Mutating a minibinder against a bacterial phosphoribohydrolase

A phenylalanine projected from a helix of the target, with side chains from both helices of a 63-residue minibinder gathered around its ring. The target was a bacterial cytokinin riboside 5'-monophosphate phosphoribohydrolase. All structures and binding outcomes described here were computational predictions, and none was measured.

Target sequence: MRSLCVFCGSSPGRSPSYAAAVASLGAALAARGTRVVYGGARVGTMGVLAEATLAAGGEVVGVIPQHLMDDEVGHDGLTELHVVGSMHERKALMADLADGFVALPGGMGTLDELAEILTWAQLGLHRKPVGALDVDGYWQPLLAFLDHARDEEFLRPAHRELLIARPTVDALLDALEAHAPADGDAPDAWVDR

Starting binder sequence: GDDADELDRQQMLLLMFIIVLLMKLAETKDPRIRRALMDLLRAAVRWYERVRRAREAAEGDNS

This is the structural model for those sequences.
């Protein structure tokens, strides 16, 4: 896996374990030679991710809408920073640049990004692996819900397996790498996102 | 207690997820995407109610 898109938030969250896990992810991705693609900001766990990855010698690509440059404090030390015209363009470009996705603990924006990329995978619009780093059980309520949706037949068993959750960075990255599709397996339908 | 606090956190994440699903439904016109979102939303609301009922039972233990 050459490039991983990381969904994370503008808030550091309640526990210092969130920031610690985010920093560990950044360092691990750098050590694996995997390029980080993220929202391009300095605030919250976005900043922690970028700084930890760069400090470990990794590559970081940010994507930020022009209208959020001031509010999210656009990061000017990245390998690349793409300034786009909208949140829709931000999400589309982040997805196009990545070979897989990871959600870190986060709020509404992180859930929006995660729900979107999982729905696209369910419909066959991409075949890239999707992960969640389950720091201190943060994602367990969502995982329990997805299991329930499968059991109630709102979600097919194959579609439930589209979200890979692990409690540790190395376990998650190993699982994502093992799940990554071979060349030529990319979906045809990236035209209307 | 501790069980009620954990159920409160579960309830809040599920509520945030329900709100996200509603927002995505409001912006999405593709009928395939809308159906997938509606199915998840129905399941999420049922699960939220189960968590809510479990939370109320945990609070009711304190008599």
């Amino acid at each position: 896996m050459r490039s991983l898109c990381v969904f994370c938030g503008s808030s550091p969250g309640r526990s210092p374990s969130y920031a610690a896990a985010v920093a560990s992810l950044g360092a691990a991705l750098a050590a694996r030679g995997t390029r980080v693609v993220y929202g391009g900001a300095r605030v919250g766990t976005m900043g922690v991710l970028a700084e930890a990855t760069l400090a470990a010698g990794g590559e970081v690509v940010g994507v930020i809408p022009q209208h959020l440059m001031d509010d999210e404090v656009g990061h000017d030390g990245l390998t690349e920073l793409h300034v786009v015209g909208s949140m829709h363009e931000r999400k589309a470009l982040m997805a196009d640049l990545a070979d897989g996705f990871v959600a870190l603990p986060g709020g509404m924006g992180t859930l929006d990004e995660l729900a979107e990329i999982l729905t696209w995978a369910q419909l066959g619009l991409h075949r890239k692996p999707v992960g969640a780093l389950d720091v201190d059980g943060y994602w367990q309520p969502l995982l329990a819900f997805l299991d329930h949706a499968r059991d109630e037949e709102f979600l097919r068993p194959a579609h439930r397996e589209l979200l890979i959750a692990r409690p540790t960075v190395d376990a998650l990255l190993d699982a994502l790498e093992a799940h990554a599709p071979a060349d030529g397996d990319a979906p045809d339908a990236w035209v209307d996102r | 207690g501790d069980d009620a606090d954990e159920l409160d956190r579960q309830q809040m994440l599920l509520l945030m997820f329900i709100i996200v699903l509603l927002m995505k439904l409001a912006e999405t016109k593709d009928p395939r995407i809308r159906r997938a979102l509606m199915d998840l939303l129905r399941a999420a609301v049922r699960w939220y109610e189960r968590v809510r009922r479990a939370r109320e039972a945990a609070e009711g233990d304190n008599s």

That phenylalanine was the target's Phe145. It belonged to a hydrophobic surface that included Met108, Leu111, Pro141 and Leu142, bordered by the acidic Asp112 and Glu116. All mutations were made in the binder, and every residue numbered above 63 belongs to the target. Each trial was built on the best design so far, called the reference, and compared with it.

Trial 1 made M16F in the binder's first helix, where Met16 lay against the target's Met108 and Leu111. The variant ranked worse and was dropped. It could not be placed on the target with confidence, so its contacts were unknown. Possibly a rigid ring fitted poorly where a flexible methionine could adapt to its neighbors.

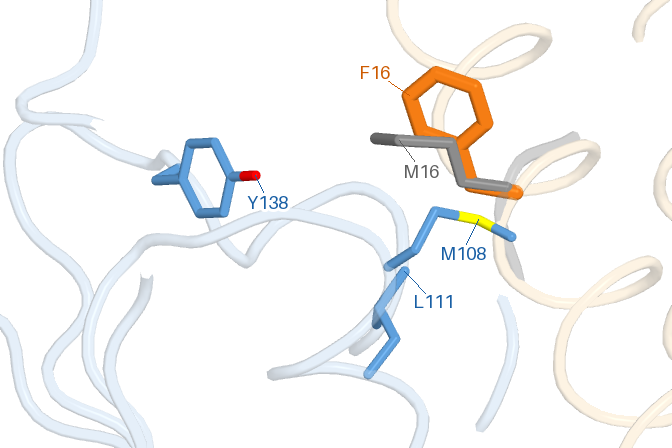
M16F beside Met108, Leu111 and Tyr138, with the old side chain in gray, the new one in orange and target residues in blue. Each close-up shows one of several predicted models, with close polar atoms joined by dashes; the text counts only contacts that most of the models share.

Trial 2 introduced L13F one turn earlier, where Leu13 touched the target's Leu111, Tyr138 and Pro141. This design ranked far better and became the reference. Phe13 kept Leu111 and Pro141 and exchanged Tyr138 for Leu142, while the binder's Phe17 shifted from Leu142 to Leu111. The larger, flat side chain probably filled this hydrophobic hollow more completely.

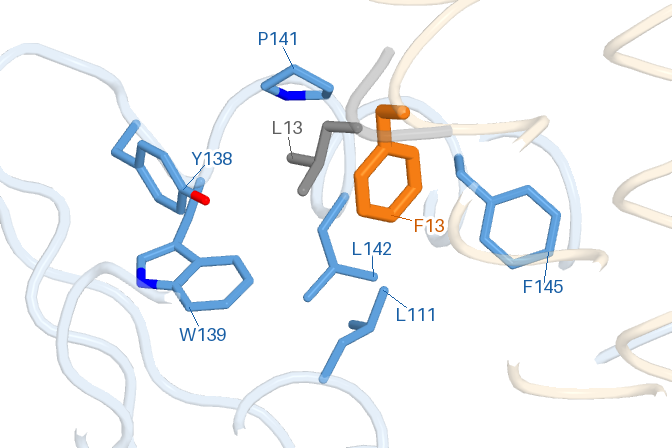
L13F among the target's Leu111, Tyr138, Pro141 and Leu142.

Trial 3 combined F13Y, K24I and L37Y. Phe13 occupied the hollow, Lys24 formed salt bridges with the target's Asp112 and Glu116, and Leu37, in the second helix, grazed Thr119. The combination ranked far worse, and no reliable arrangement of the complex emerged. An added hydroxyl, lost charge pairing or extra bulk could each have contributed, and this trial could not separate them.

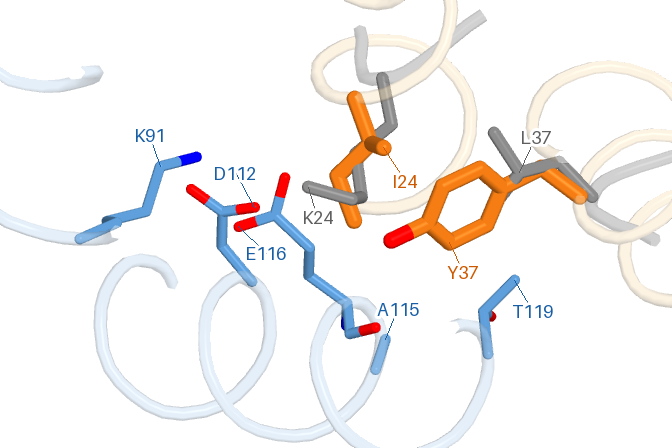
K24I and L37Y near the target's Lys91, Asp112, Glu116 and Thr119.

In trial 4, L40W enlarged a second-helix leucine that rested on the target's Phe145. The ranking hardly moved, so the reference stayed. Trp40 kept Phe145, reached Leu118 and Leu146, and formed a hydrogen bond with Gln122. Tryptophan offers both a broad nonpolar face and a ring NH, yet here the added contacts brought no clear predicted benefit.

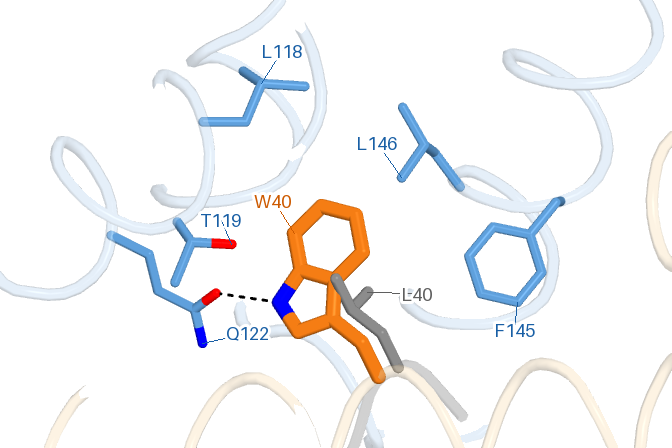
L40W with the target's Leu118, Gln122, Phe145 and Leu146.

Trial 5 tested F13V, replacing the ring that lay against the target's Leu111, Pro141 and Leu142. It ranked far worse. The model gave no trustworthy placement, but valine was plausibly too short to fill the hollow, and its branching next to the backbone is also less favorable in a helix.

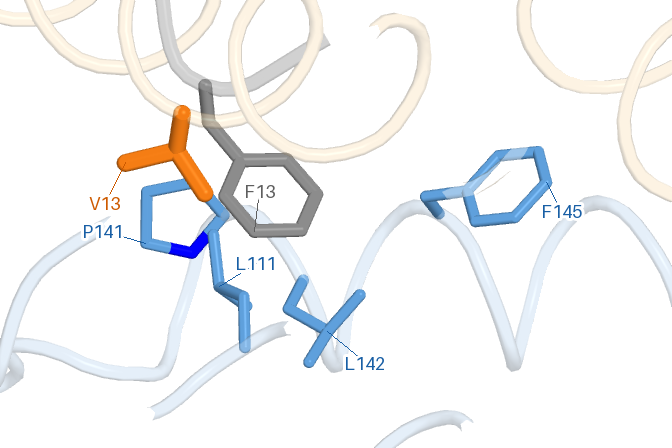
F13V facing the target's Leu111, Pro141, Leu142 and Phe145.

Trial 6 made F13Y alone, adding a hydroxyl to the ring in that same hollow. The result ranked far worse, again without a dependable complex. A hydroxyl is costly to remove from water unless it finds a partner, which may have been the difficulty. This mutation was therefore enough to produce a drop like that of trial 3, leaving the effects of K24I and L37Y unresolved.

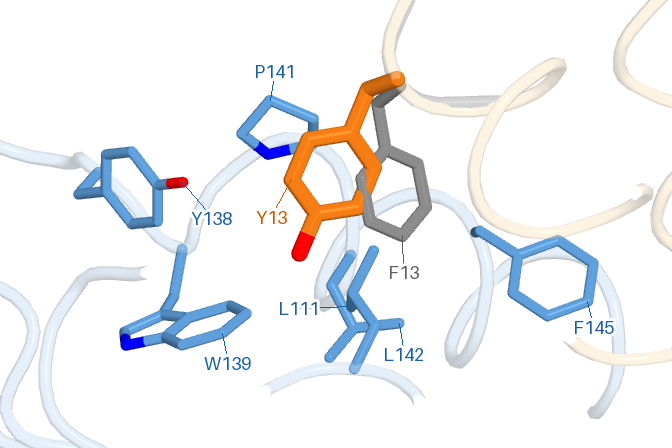
F13Y with the target's Leu111, Trp139, Pro141 and Leu142.

Trial 7 turned to A44V in the second helix, where Ala44 touched the target's Phe145. It ranked about level with the reference and was not kept. Val44 still met Phe145, while contacts elsewhere were both gained and lost. The position seemed to have room for a slightly larger side chain without rewarding it.

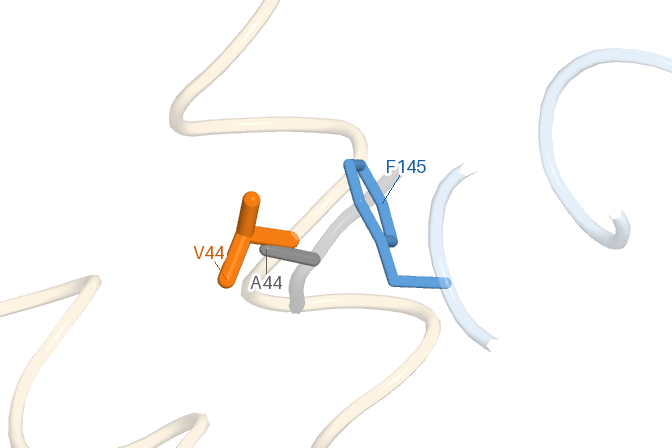
A44V next to the target's Phe145.

Trial 8 brought together D30H, L40W and R46S. Asp30 sat in the binder's loop with no lasting target contact, Leu40 rested on Phe145, and Arg46 lay against Phe154. The design ranked better, and all three mutations were carried forward. Trp40 met the target's Leu118 and Thr119 and hydrogen-bonded to Gln122, while neither His30 nor Ser46 held a steady contact. Nearby, the binder's Arg32 gained a hydrogen bond to the backbone of Leu123. Because L40W alone had left the ranking unchanged, the gain presumably needed one or both of its companions, but the contacts did not show how.

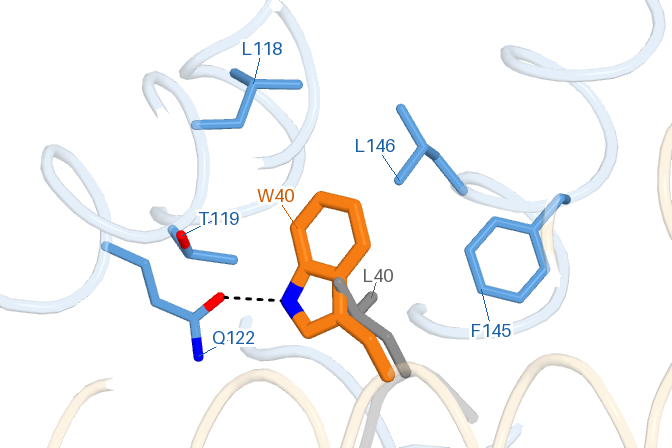
L40W amid the target's Leu118, Thr119, Gln122 and Phe145.

Trial 9 made E27S in the first helix, removing a negative charge close to the target's Asp112. The variant ranked about the same and was set aside. Ser27 made no persistent contact. Any repulsion between the two acids may have been weak, or its relief offset by the loss of a hydrogen bond from the binder's Gln10 to the backbone of Pro141.

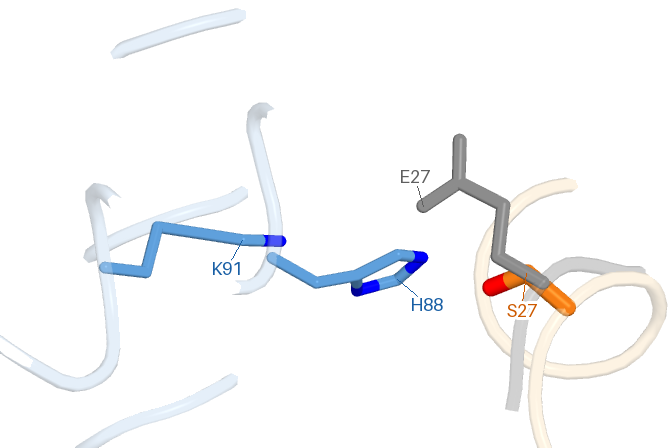
E27S near the target's His88 and Lys91.

Trial 10 applied F13Y to the updated reference, in which Phe13 still touched the target's Leu111, Pro141 and Leu142. It ranked far worse. This time the contacts could be read: Tyr13 kept those partners and added Trp139, but the binder's Gln10 lost Pro141 and Phe17 moved from Leu111 to Leu142. Accommodating the hydroxyl probably disturbed the surrounding fit.

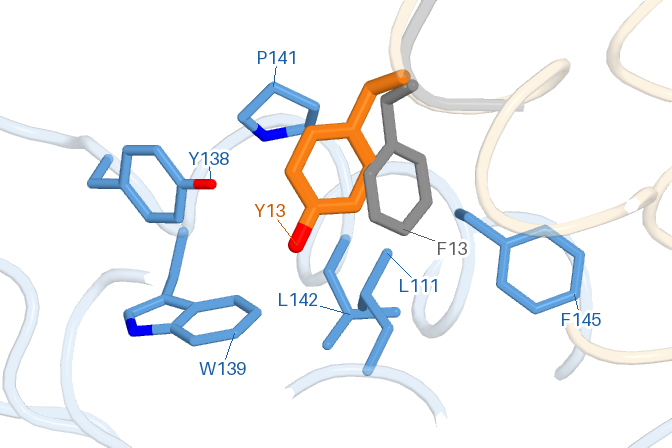
F13Y among the target's Leu111, Tyr138, Trp139, Pro141 and Leu142.

Trial 11 combined F17I, I33L and R50K. Phe17 bridged the target's Leu111 and Phe145, Ile33 touched Trp120, Leu123 and Leu125, and Arg50 lay on His148 while pairing with Glu152. No clear change in rank followed, and none was retained. Ile17 kept only Phe145, Leu33 exchanged Leu125 for Thr119, and Lys50 kept His148 without the salt bridge. Each mutation preserved hydrophobicity or charge, and new packing by the binder's Phe13 and Trp40 may have balanced the losses.

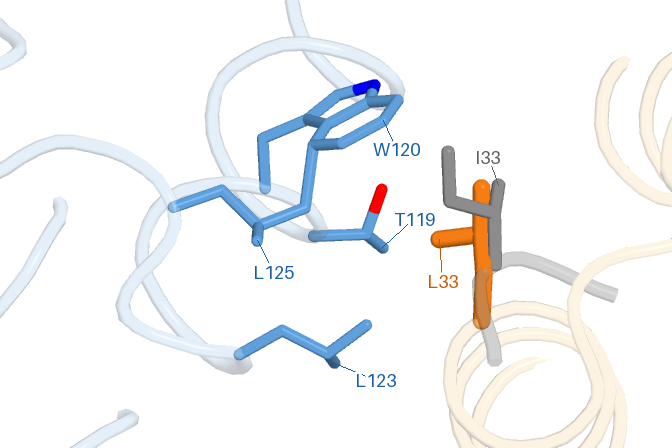
I33L beside the target's Thr119, Trp120, Leu123 and Leu125.

Trial 12 introduced F17P, R32Q and A43L. Phe17 contacted the target's Leu111 and Phe145, Arg32 held the backbone of Leu123, and Ala43 sat against Phe145 and Phe154. This set ranked far worse and yielded no convincing placement. Proline was a natural suspect, since it lacks the backbone NH needed within a helix, although crowding by Leu43 or the loss of Arg32 could also have mattered.

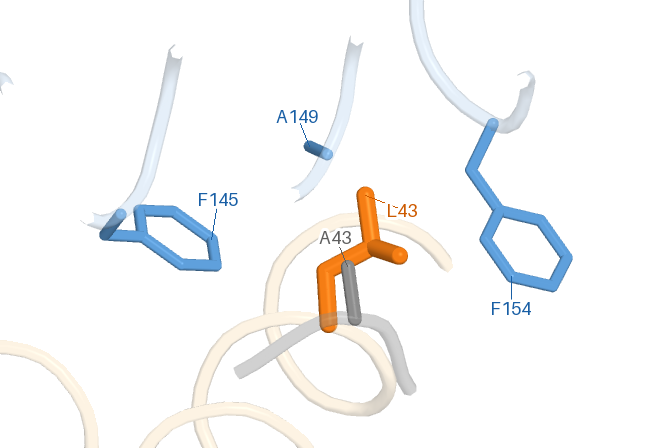
A43L with the target's Phe145, Ala149 and Phe154.

In trial 13, F13M put a flexible chain in place of the ring touching the target's Leu111, Pro141 and Leu142. The design ranked far worse. Met13 reached Tyr138, Trp139, Pro141 and Leu142, but both it and the binder's Phe17 lost Leu111, and Gln10 lost its hydrogen bond. Hydrophobicity alone was apparently insufficient without the shape of phenylalanine.

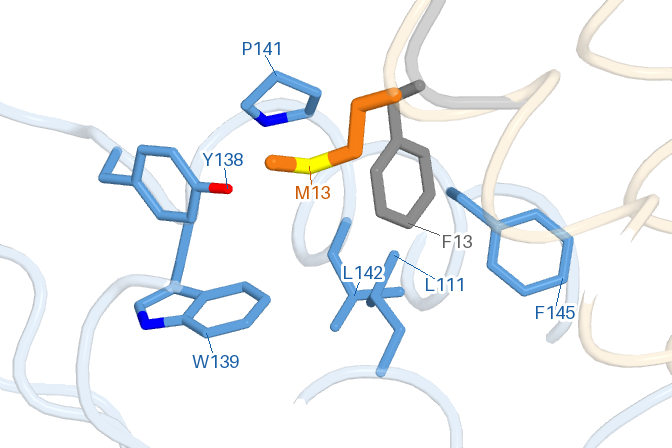
F13M near the target's Leu111, Tyr138, Trp139, Pro141 and Leu142.

Trial 14 made L14M at the next binder position, where leucine leaned on the target's Phe145. It ranked neither clearly better nor worse, and leucine stayed. Met14 preserved the Phe145 contact, suggesting that either nonpolar chain could serve there.

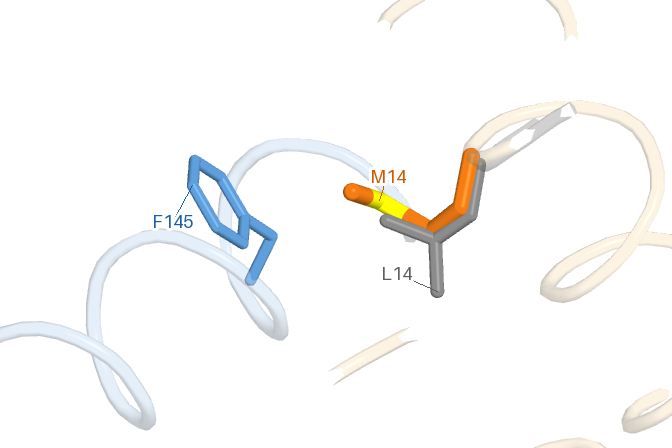
L14M alongside the target's Phe145.

Trial 15 tested F13Q, exchanging the ring against the target's Leu111, Pro141 and Leu142 for an amide. The variant ranked far worse. Gln13 hydrogen-bonded to the backbone of Tyr138 and Leu142 and touched Trp139 and Pro141, but it and the binder's Phe17 lost Leu111. The new bonds probably did little more than replace bonds to water, and could not repay the lost ring packing.

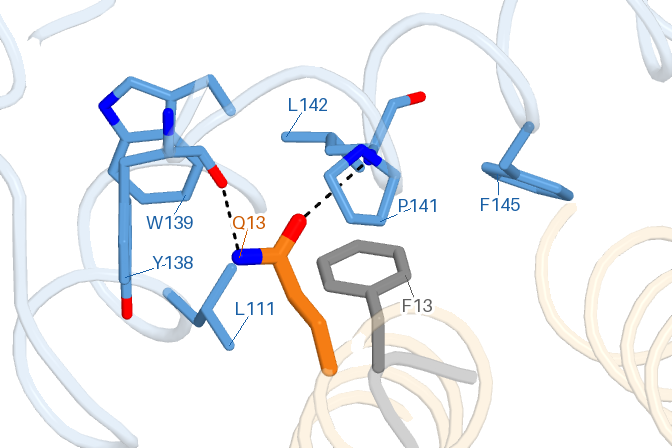
F13Q with the target's Leu111, Tyr138, Trp139, Pro141 and Leu142.

Trial 16 made W47F in the second helix, where Trp47 lay against the target's Phe145 and His148. It ranked better and became the reference. Phe47 kept both partners, added Ala144, and formed a hydrogen bond to His148 through its own backbone. The binder's Trp40 also gained Phe145, and Arg9 gained packing against Pro141. The smaller ring may have let the helix settle more snugly.

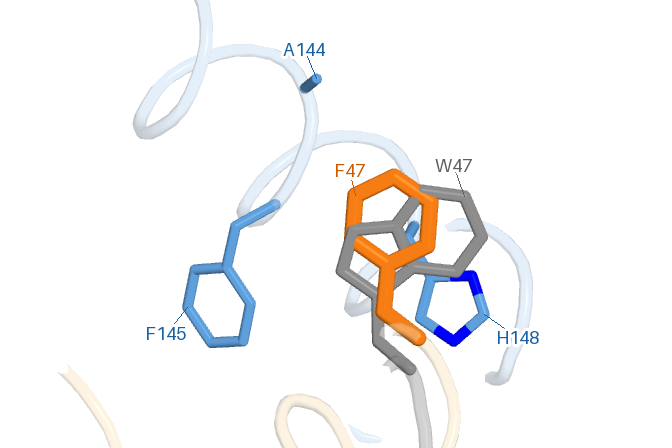
W47F beside the target's Ala144, Phe145 and His148.

Trial 17 introduced V20S in the first helix, where Val20 contacted the target's Met108, Leu111 and Asp112. This one ranked worse and was discarded. Ser20 only brushed those residues, and the binder's Trp40 lost Leu118 and Thr119. A small polar side chain likely left the mostly nonpolar patch poorly covered.

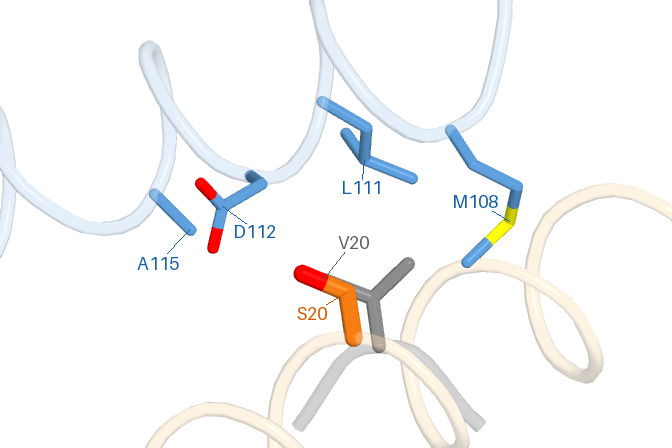
V20S facing the target's Met108, Leu111, Asp112 and Ala115.

Trial 18 combined Q10N, L14R and L37F. Gln10 lay on the target's Pro141 and bonded to its backbone, Leu14 touched Phe145, and Leu37 scarcely reached Thr119. Together they ranked far worse. Asn10 made only glancing contact with Pro141 and Arg14 found no stable partner, although Phe37 settled against Ala115 and Thr119. Shortening the amide and putting a charge beside Phe145 may have outweighed that new packing, but no mutation was isolated.

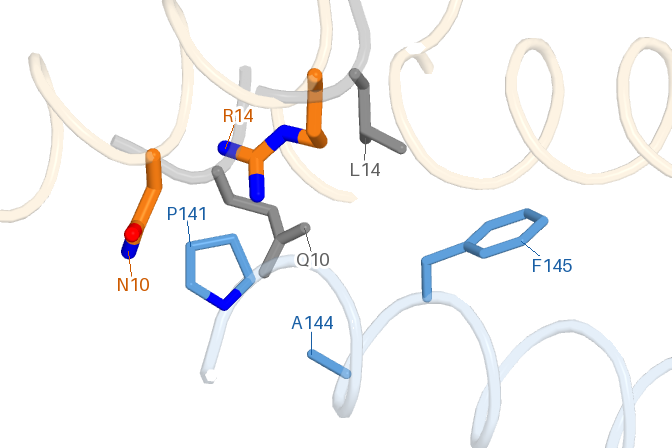
Q10N and L14R near the target's Pro141, Ala144 and Phe145.

The best design overall came from trial 16 and carried L13F, D30H, L40W, R46S and W47F. It ranked far better than the starting binder, and its interface was predicted with confidence.

Final binder sequence: GDDADELDRQQMFLLMFIIVLLMKLAETKHPRIRRALMDWLRAAVSFYERVRRAREAAEGDNS

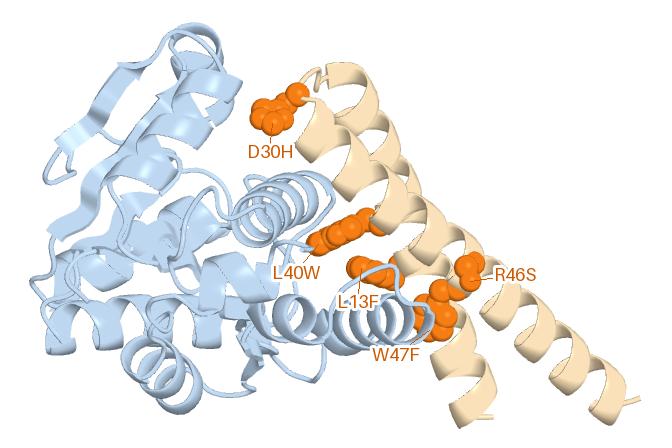
The final complex, with the target in pale blue, the binder in pale orange and the side chains that differ from the start as orange spheres.

Above all, the predictions favored phenylalanine at binder position 13, against the target's Leu111, Pro141 and Leu142. Leucine, valine, methionine, glutamine and even tyrosine ranked far below it. Along the same helix, they preferred flexible methionine to phenylalanine at 16 and nonpolar valine to serine at 20, both covering Met108 and Leu111. Hydrophobic binder residues at 14, 17, 40, 43, 44 and 47 surrounded the target's Phe145. Among these, phenylalanine outranked tryptophan at 47, modest nonpolar changes were tolerated at 14 and 44, and tryptophan at 40 accompanied a gain only alongside other mutations.

Around that core, the favored design kept polar links from binder Gln10 and Arg32 to the target's backbone, from Lys24 to Asp112 and Glu116, and from Arg50 to Glu152, though none was tested alone. Proline at 17 and arginine at 14 looked risky, on evidence from combined mutations only. The clearest things to avoid for predicted binding were replacing the ring at 13 and trading well-fitted nonpolar side chains for polar ones, even when the replacement made new hydrogen bonds.